Client: This site mixes greasy side chains with charged ones, along strand edges, loops and helices. How does a small protein cover the first kind without stranding the second? The target is an SRPBCC domain-containing protein from Methylocystis sp. B8.

Target sequence: MVQRHIETEIEIEAPAACVWGILTDFNHMPSWNPFITGISGNLAQGETLSLRIAPPGKPAMRFNPVVLALSPNSELRWLGRVFVKGLLDGEHYFLLEPLDEKRTRLRHGEIFSGLLAGMLSGMLPATQQGFEAMNSALKAQAEMRQKS

Starting 66-residue minibinder: FFYFELEDEAFKKRRKARSKNGEGPKDELLDQLEHFKRFLLASVKDSKDRDRVRRIFDALKKRARQ

Predicted complex (target, then binder):
């Protein structure tokens, strides 16, 4: 089975709970997030979300991922499927690691698998750029709240 | 089929025109399958990979028509 793995990382000068609160406040997501431009649904393991993503320089995509894991202040993970199971599956994750009481490391990535996973070369750079743009925007939001 | 939509302005215009002509969700699914196939083939250059993409999407379109 062919897989492609993107992982980005950023350190944020804010507690994990602050970062988590911003990340899971779906109603405000479009106001700050250049990559996830729409997200709604009941955030609970096994629930289906409605999601719009806009990689830079590429068409936006809409799909309904299923929440695989939800650990408050620590992990949000979901699985998106394109058309049918096993064609192109994207397992998207956010991992928050407290470095201390005031600092958090975010790991933000996706595991692509399925029949088309080896054919994404035209998409992967834009996807990584989108993740990095989101990471920077989340950092800015969280750090702004710490100054308040 | 799981919901998936690849957006662009030309596709949005075609979808609005199809809706006015009474075309249904199956036609939209077939359009999105063709649209995503073309999106992939714009960057997939290896002839064997291109053939594999075409075969996969032919099978998906047959399934969608059932």
């Amino acid at each position: 089975m062919v897989q492609r793995h993107i992982e980005t990382e950023i350190e944020i000068e804010a507690p994990a709970a602050c970062v988590w609160g911003i990340l899971t406040d779906f109603n405000h997501m479009p106001s700050w997030n250049p990559f996830i431009t729409g997200i709604s649904g009941n955030l609970a393991q096994g629930e289906t979300l409605s999601l719009r993503i806009a990689p830079p320089g590429k068409p936006a995509m809409r799909f309904n991922p299923v929440v695989l894991a939800l650990s408050p202040n620590s992990e949000l993970r979901w699985l998106g499927r394109v058309f049918v199971k096993g064609l192109l599956d994207g397992e998207h994750y956010f991992l928050l690691e407290p470095l201390d009481e005031k600092r958090t490391r975010l790991r933000h990535g996706e595991i692509f698998s399925g029949l088309l996973a080896g054919m994404l070369s035209g998409m992967l750079p834009a996807t990584q750029q989108g993740f990095e743009a989101m990471n920077s925007a989340l950092k800015a939001q969280a750090e702004m709240r710490q100054k308040s | 089929f799981f919901y998936f939509e690849l957006e662009d302005e030309a596709f949005k215009k075609r979808r609005k025109a199809r809706s006015k002509n009474g075309e249904g969700p199956k036609d939209e699914l077939l359009d999105q399958l063709e649209h995503f196939k073309r999106f992939l083939l714009a960057s997939v250059k290896d002839s064997k990979d291109r053939d594999r993409v075409r075969r996969i999407f032919d099978a998906l379109k047959k399934r969608a028509r059932q």

Consultant: The starting binder lays a short strand along target A60 to R62, while its helices cover hydrophobic residues such as target F83, L116 and M119. All structures and effects on binding here are computed, not measured.

Client: Do the binder mutations F1->Y, Y3->F, F36->M and L40->I improve affinity?

Consultant: No, predicted affinity drops sharply, and no reliable pose emerges. Binder F1 and F36 originally flank target F83, Y3 lies along target R62 to N64, and L40 meets target L116. Even modest substitutions may disturb that fit.

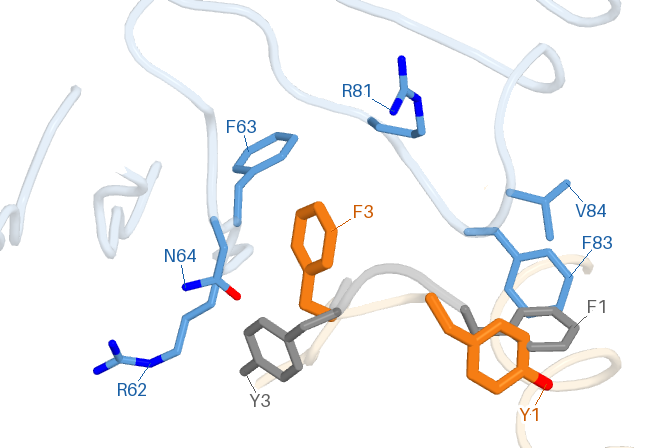
Binder Y3->F and F1->Y near target R62, N64 and F83, with old side chains gray, new ones orange and target residues blue. The close-ups each come from a single predicted structure, whose polar contacts are dashed; the text counts only contacts that most of the models share.

Client: Is F1->M, L33->A and L60->I an improvement over the running best?

Consultant: No, it's a large predicted step backward, with placement uncertain. Alanine probably cannot reach target F83 as binder L33 does, and isoleucine reshapes the helix side chain touching target V84 and L87.

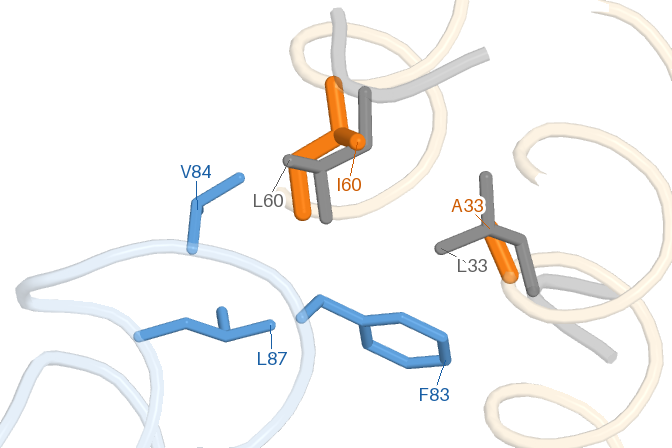
Binder L60->I and L33->A near target F83, V84 and L87.

Client: Does F1->V, E7->R and F36->H outperform the running best?

Consultant: No, it underperforms badly in the model, without a dependable pose. Binder E7 forms salt bridges with target R52 and R62, so arginine plausibly brings repulsion. The other mutations remove phenyl rings from target F83.

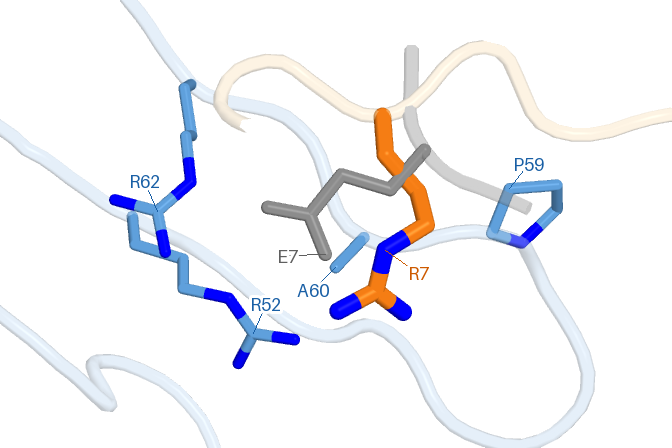
Binder E7->R near target R52 and R62, laid onto the earlier design's pose.

Client: How would you classify Q32->R, L33->I and F39->Y?

Consultant: Affinity-enhancing, by prediction, so this becomes the running best. Binder R32 and I33 keep their predecessors' contact with target F83. Y39, on the same helix, retains target P59 and M123 and adds M61. Binder L60 also shifts from target L87 toward F83. Coverage may be better, but no single mutation can take the credit.

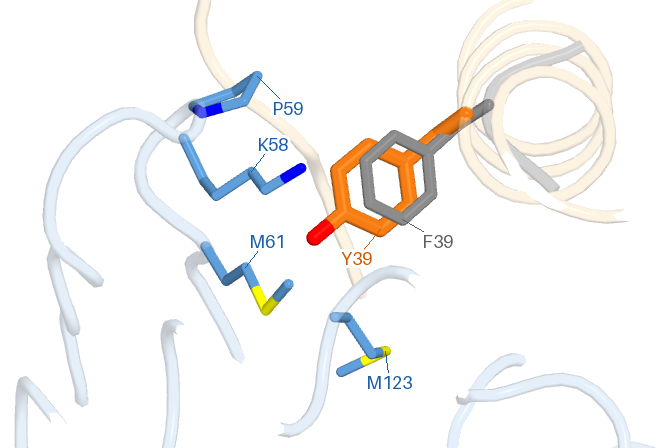
Binder F39->Y near target P59, M61 and M123.

Client: Is Y3->F, F4->L, E5->D and F57->M expected to enhance or reduce affinity?

Consultant: Expected to reduce it greatly. Binder D5 keeps the backbone hydrogen bond to target R62, but F3 leaves that strand for target F83, while L4 loses F83. Binder M57 only grazes target L116, and F2 loses its packing on target F83 to K85. Backbone pairing alone seems insufficient.

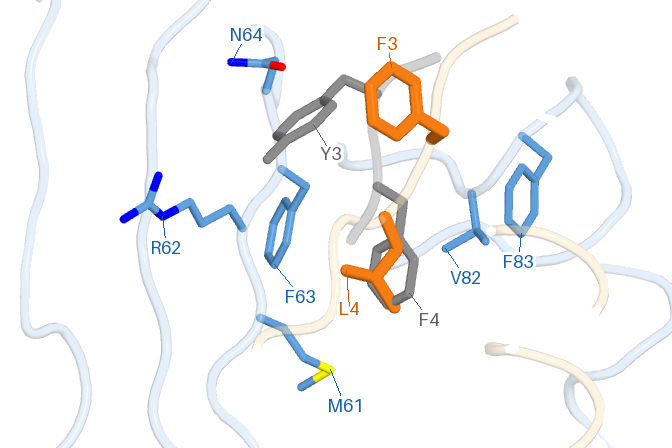
Binder F4->L and Y3->F near target M61, F63 and F83.

Client: Where does L6->V, D8->T, S43->E and I56->E stand against the running best?

Consultant: Ahead in the predictions, and all these mutations carry forward. Binder V6 keeps target P59 and M61, and T8 gains P59, where aspartate had no steady contact. Helix residue 43, formerly marginal, now forms a salt bridge with target K58 and rests against M123. These gains may outweigh binder E56 giving up isoleucine's contact with target L116.

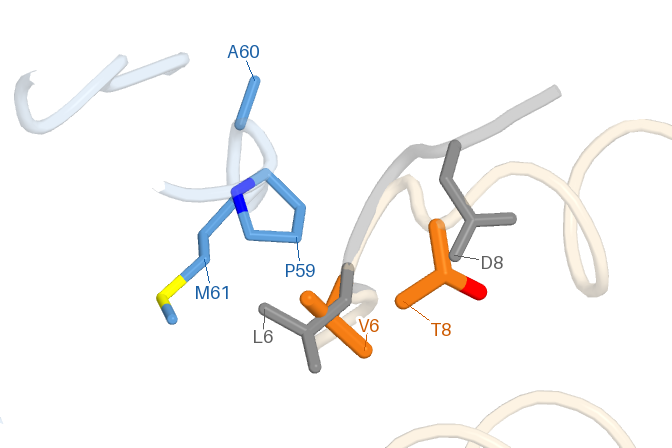
Binder L6->V and D8->T near target P59, A60 and M61.

Client: Do E7->T, L40->I, F57->H and R63->A improve affinity?

Consultant: No, computed affinity falls steeply, and the pose is unresolved. Threonine cannot replace binder E7's salt bridges. Histidine also puts a polar ring where binder F57 now meets target F83, L87 and L116. Either could matter.

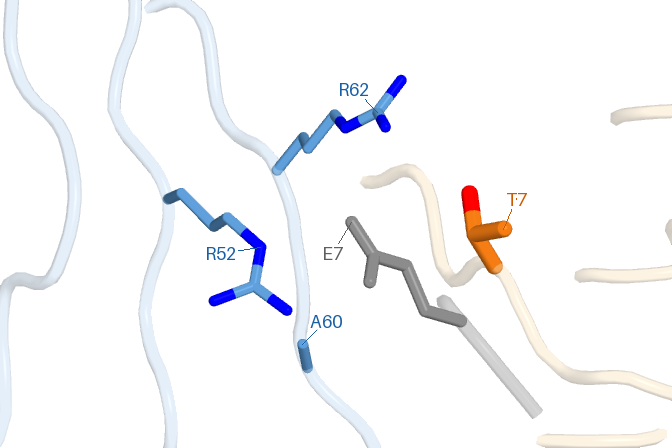
Binder E7->T near target R52, A60 and R62.

Client: Is Y3->W, I33->V, E43->K and R63->G an improvement?

Consultant: No, it's a major modelled step backward, with no trustworthy placement. Lysine at binder 43 would face target K58, replacing attraction with likely repulsion. Tryptophan may crowd target R62 and N64, and valine offers target F83 less surface.

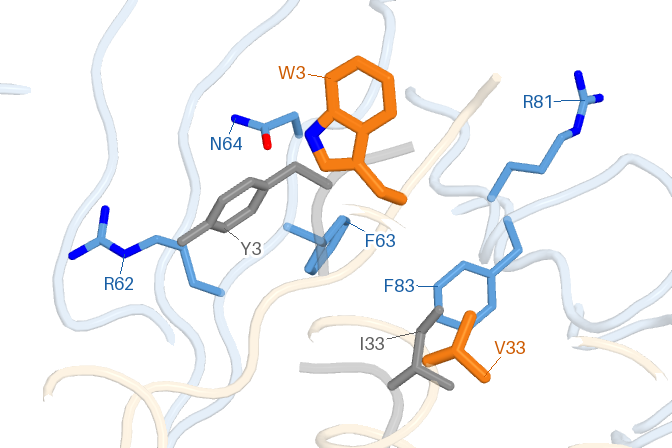
Binder Y3->W and I33->V near target R62, N64 and F83.

Client: Does I33->L, F57->L and R63->P outperform the running best?

Consultant: No, it is predicted to underperform. Binder L33 still meets target F83, but L57 loses target L116 and merely brushes F83 and L87, suggesting leucine is too small here. Proline removes a marginal contact with target V84 and may strain the binder's helix.

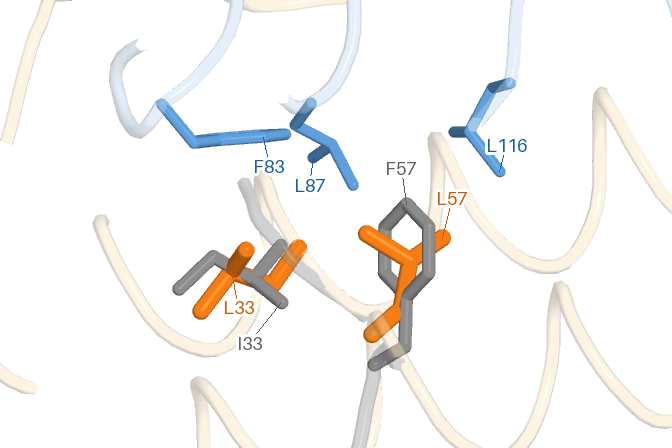
Binder F57->L and I33->L near target F83, L87 and L116.

Client: How would you classify E7->P, E43->P and L60->A?

Consultant: Strongly affinity-reducing in the model, with no credible pose. The prolines remove acids that pair with target R52, R62 and K58, and they cannot donate backbone hydrogen bonds. Alanine shortens binder L60's reach toward target F83 and V84.

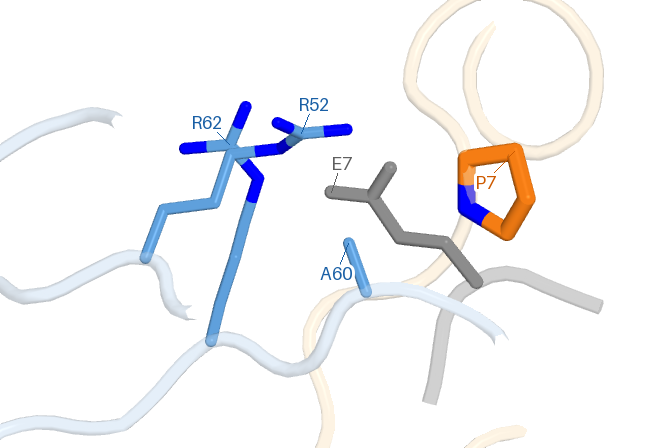
Binder E7->P near target R52, A60 and R62, laid onto the earlier design's pose.

Client: Is E5->L, L40->R, E43->D and F57->V expected to enhance or reduce affinity?

Consultant: Expected to reduce it severely, leaving the pose uncertain. Leucine cannot keep binder E5's salt bridge with target R62, and arginine puts charge where L40 touches target M123. Aspartate and valine may fall short of their predecessors' partners.

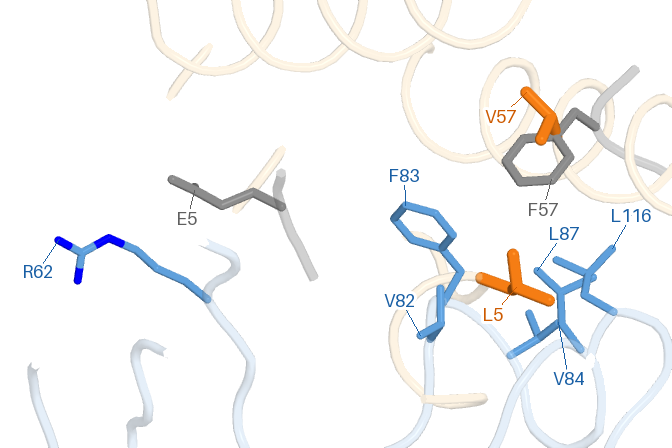
Binder E5->L and F57->V near target R62, F83 and L116, laid onto the earlier design's pose.

Client: Where does F2->N, D49->F and L60->V stand?

Consultant: Behind the running best, as computed. Binder N2 keeps the backbone hydrogen bond to target F83 but loses V84 and K85. Binder V60 trades target F83 and V84 for L87, while F49 simply retains target M119. Thinner coverage of the target loop is a plausible cause.

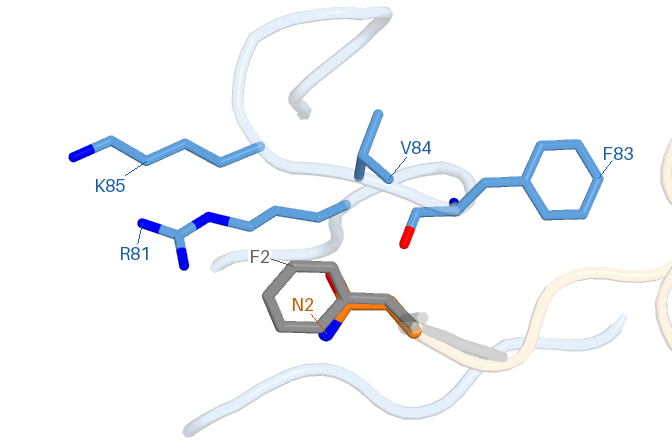
Binder F2->N near target R81, F83, V84 and K85.

Client: Do F1->M, L29->M, Y39->F and R63->H improve affinity?

Consultant: No, predicted affinity is steady, and the running best stays. Binder M1 keeps target F83 and V84, M29 settles against F83, and H63 loses a faint contact. Binder F39 touches the same target residues as tyrosine, so the hydroxyl appears dispensable.

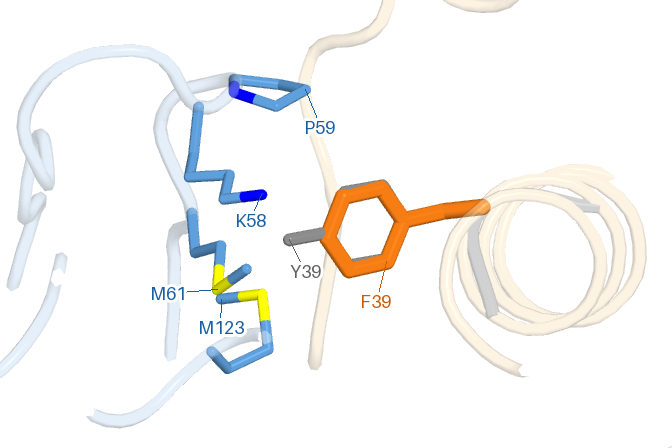
Binder Y39->F near target P59, M61 and M123.

Client: Is F1->W, E7->L and L40->G an improvement?

Consultant: No, it's a big predicted step backward, lacking a reliable pose. Leucine leaves the target arginines without binder E7's charge. Glycine removes the side chain against target M123 and may loosen the helix, while tryptophan adds bulk where binder F1 meets target F83.

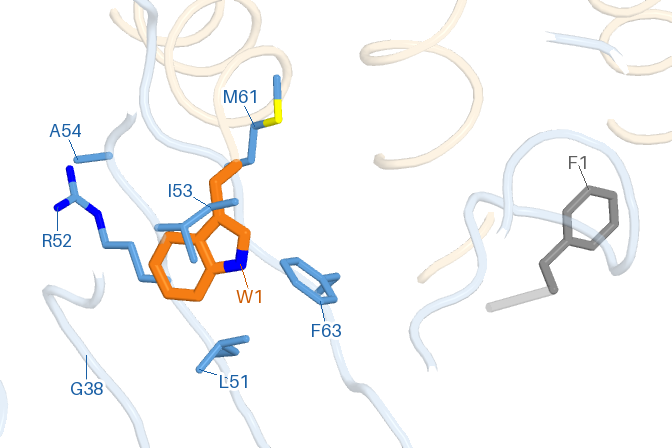
Binder F1->W near target I53, M61 and F63, laid onto the earlier design's pose.

Client: Does F1->P, E5->R, E56->D and F57->W outperform the running best?

Consultant: No, it underperforms heavily in the predictions, with placement unclear. Arginine at binder 5 could repel target R62, glutamate's former partner. Tryptophan may overfill binder F57's space, and proline removes F1's ring. Binder E56 has little contact to lose.

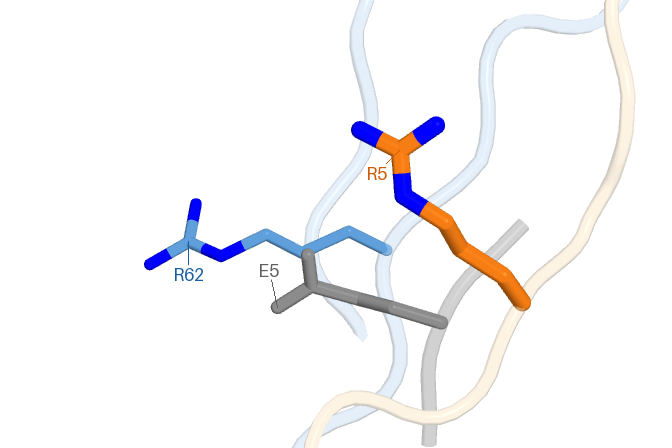
Binder E5->R near target R62.

Client: How would you classify V6->G, L29->Y, F36->S and E56->F?

Consultant: Sharply affinity-reducing, as modelled, and without a settled pose. Serine strips binder F36's ring from target V82 and F83, and glycine removes V6's cover of target P59 and M61. New aromatics at peripheral positions apparently do not compensate.

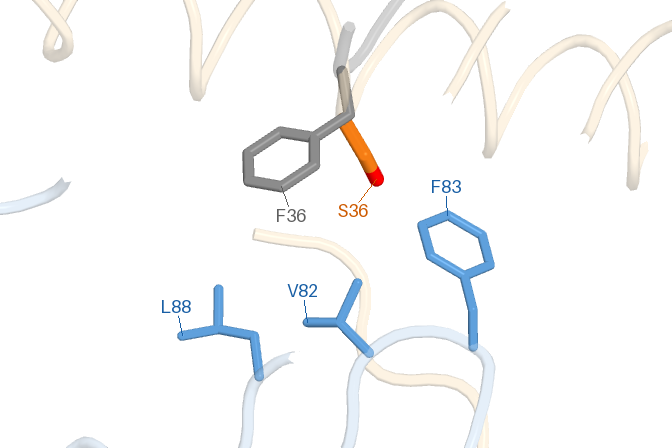
Binder F36->S near target V82, F83 and L88.

Client: Is E7->L, L40->A, D49->E and L60->E expected to enhance or reduce affinity?

Consultant: Expected to reduce it greatly, with no dependable pose. Binder E7's charge disappears, alanine offers target M123 less surface, and glutamate at binder 60 would face greasy target F83 and V84, probably at a cost in lost hydration.

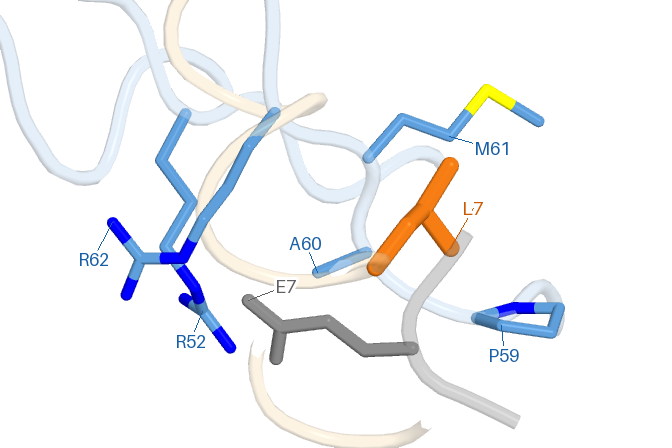
Binder E7->L near target R52 and R62, laid onto the earlier design's pose.

Client: Where does F4->V, D49->S and F57->V stand?

Consultant: Behind the running best, by prediction. Binder V4 loses target F63, S49 hardly reaches target M119, and V57 has no lasting target contact. Each side chain shrinks, so lost packing is the likely explanation.

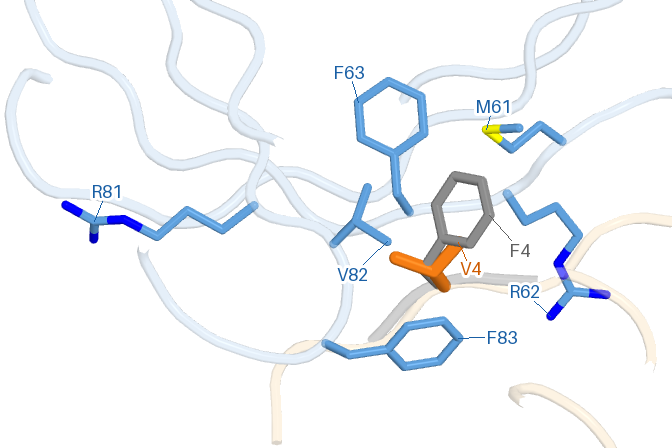
Binder F4->V near target M61, F63, V82 and F83.

Client: Do F1->A, F4->Y, E5->Y and E7->Q improve affinity?

Consultant: No, predicted affinity plunges, and the pose is uncertain. Binder E5 and E7 both lose the charge that pairs with target R62. Tyrosine adds a hydroxyl to binder F4's hydrophobic surroundings, and alanine removes F1's ring. Their separate effects are unknown.

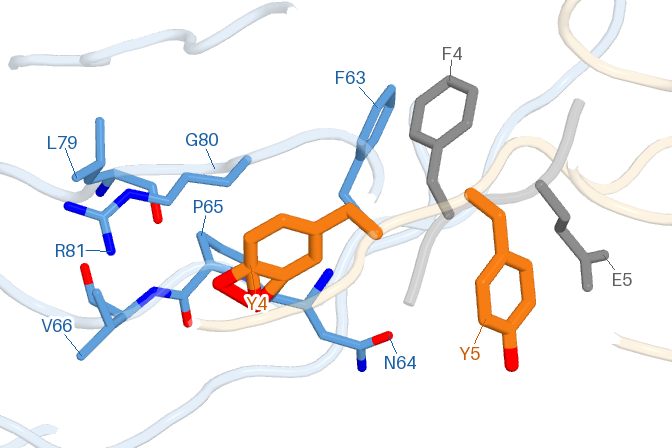
Binder F4->Y and E5->Y near target F63, N64 and R81.

Client: Which design comes out best overall?

Consultant: The one combining Q32->R, L33->I and F39->Y with L6->V, D8->T, S43->E and I56->E. It is predicted to bind better than the start, with a confidently modelled interface.

Final sequence: FFYFEVETEAFKKRRKARSKNGEGPKDELLDRIEHFKRYLLAEVKDSKDRDRVRREFDALKKRARQ

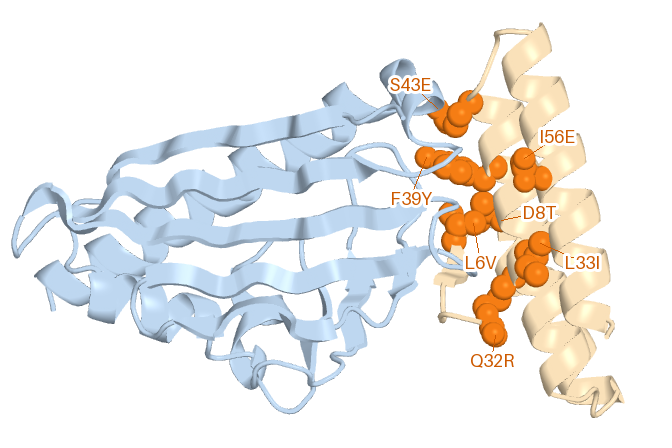
The final complex, with the target pale blue, the binder pale orange and side chains that differ from the start as orange spheres.

Client: What does this target want from a binder?

Consultant: The predictions favor hydrophobic cover around target F83 and its neighbors: phenylalanine at binder 2, 4, 36 and 57, and aliphatic side chains at 33 and 60. Phenylalanine or methionine seems acceptable at binder 1, and either tyrosine or phenylalanine at 39, with leucine at 40 beside target M123.

They also favor backbone pairing with target A60, R62 and F83, glutamates at binder 5 and 7 facing the target arginines, and another at 43 facing target K58. Avoid removing or reversing those charges, shrinking the large hydrophobic side chains, or putting polar groups against the greasy patch. Since mutations always come in groups here, each preference remains an inference.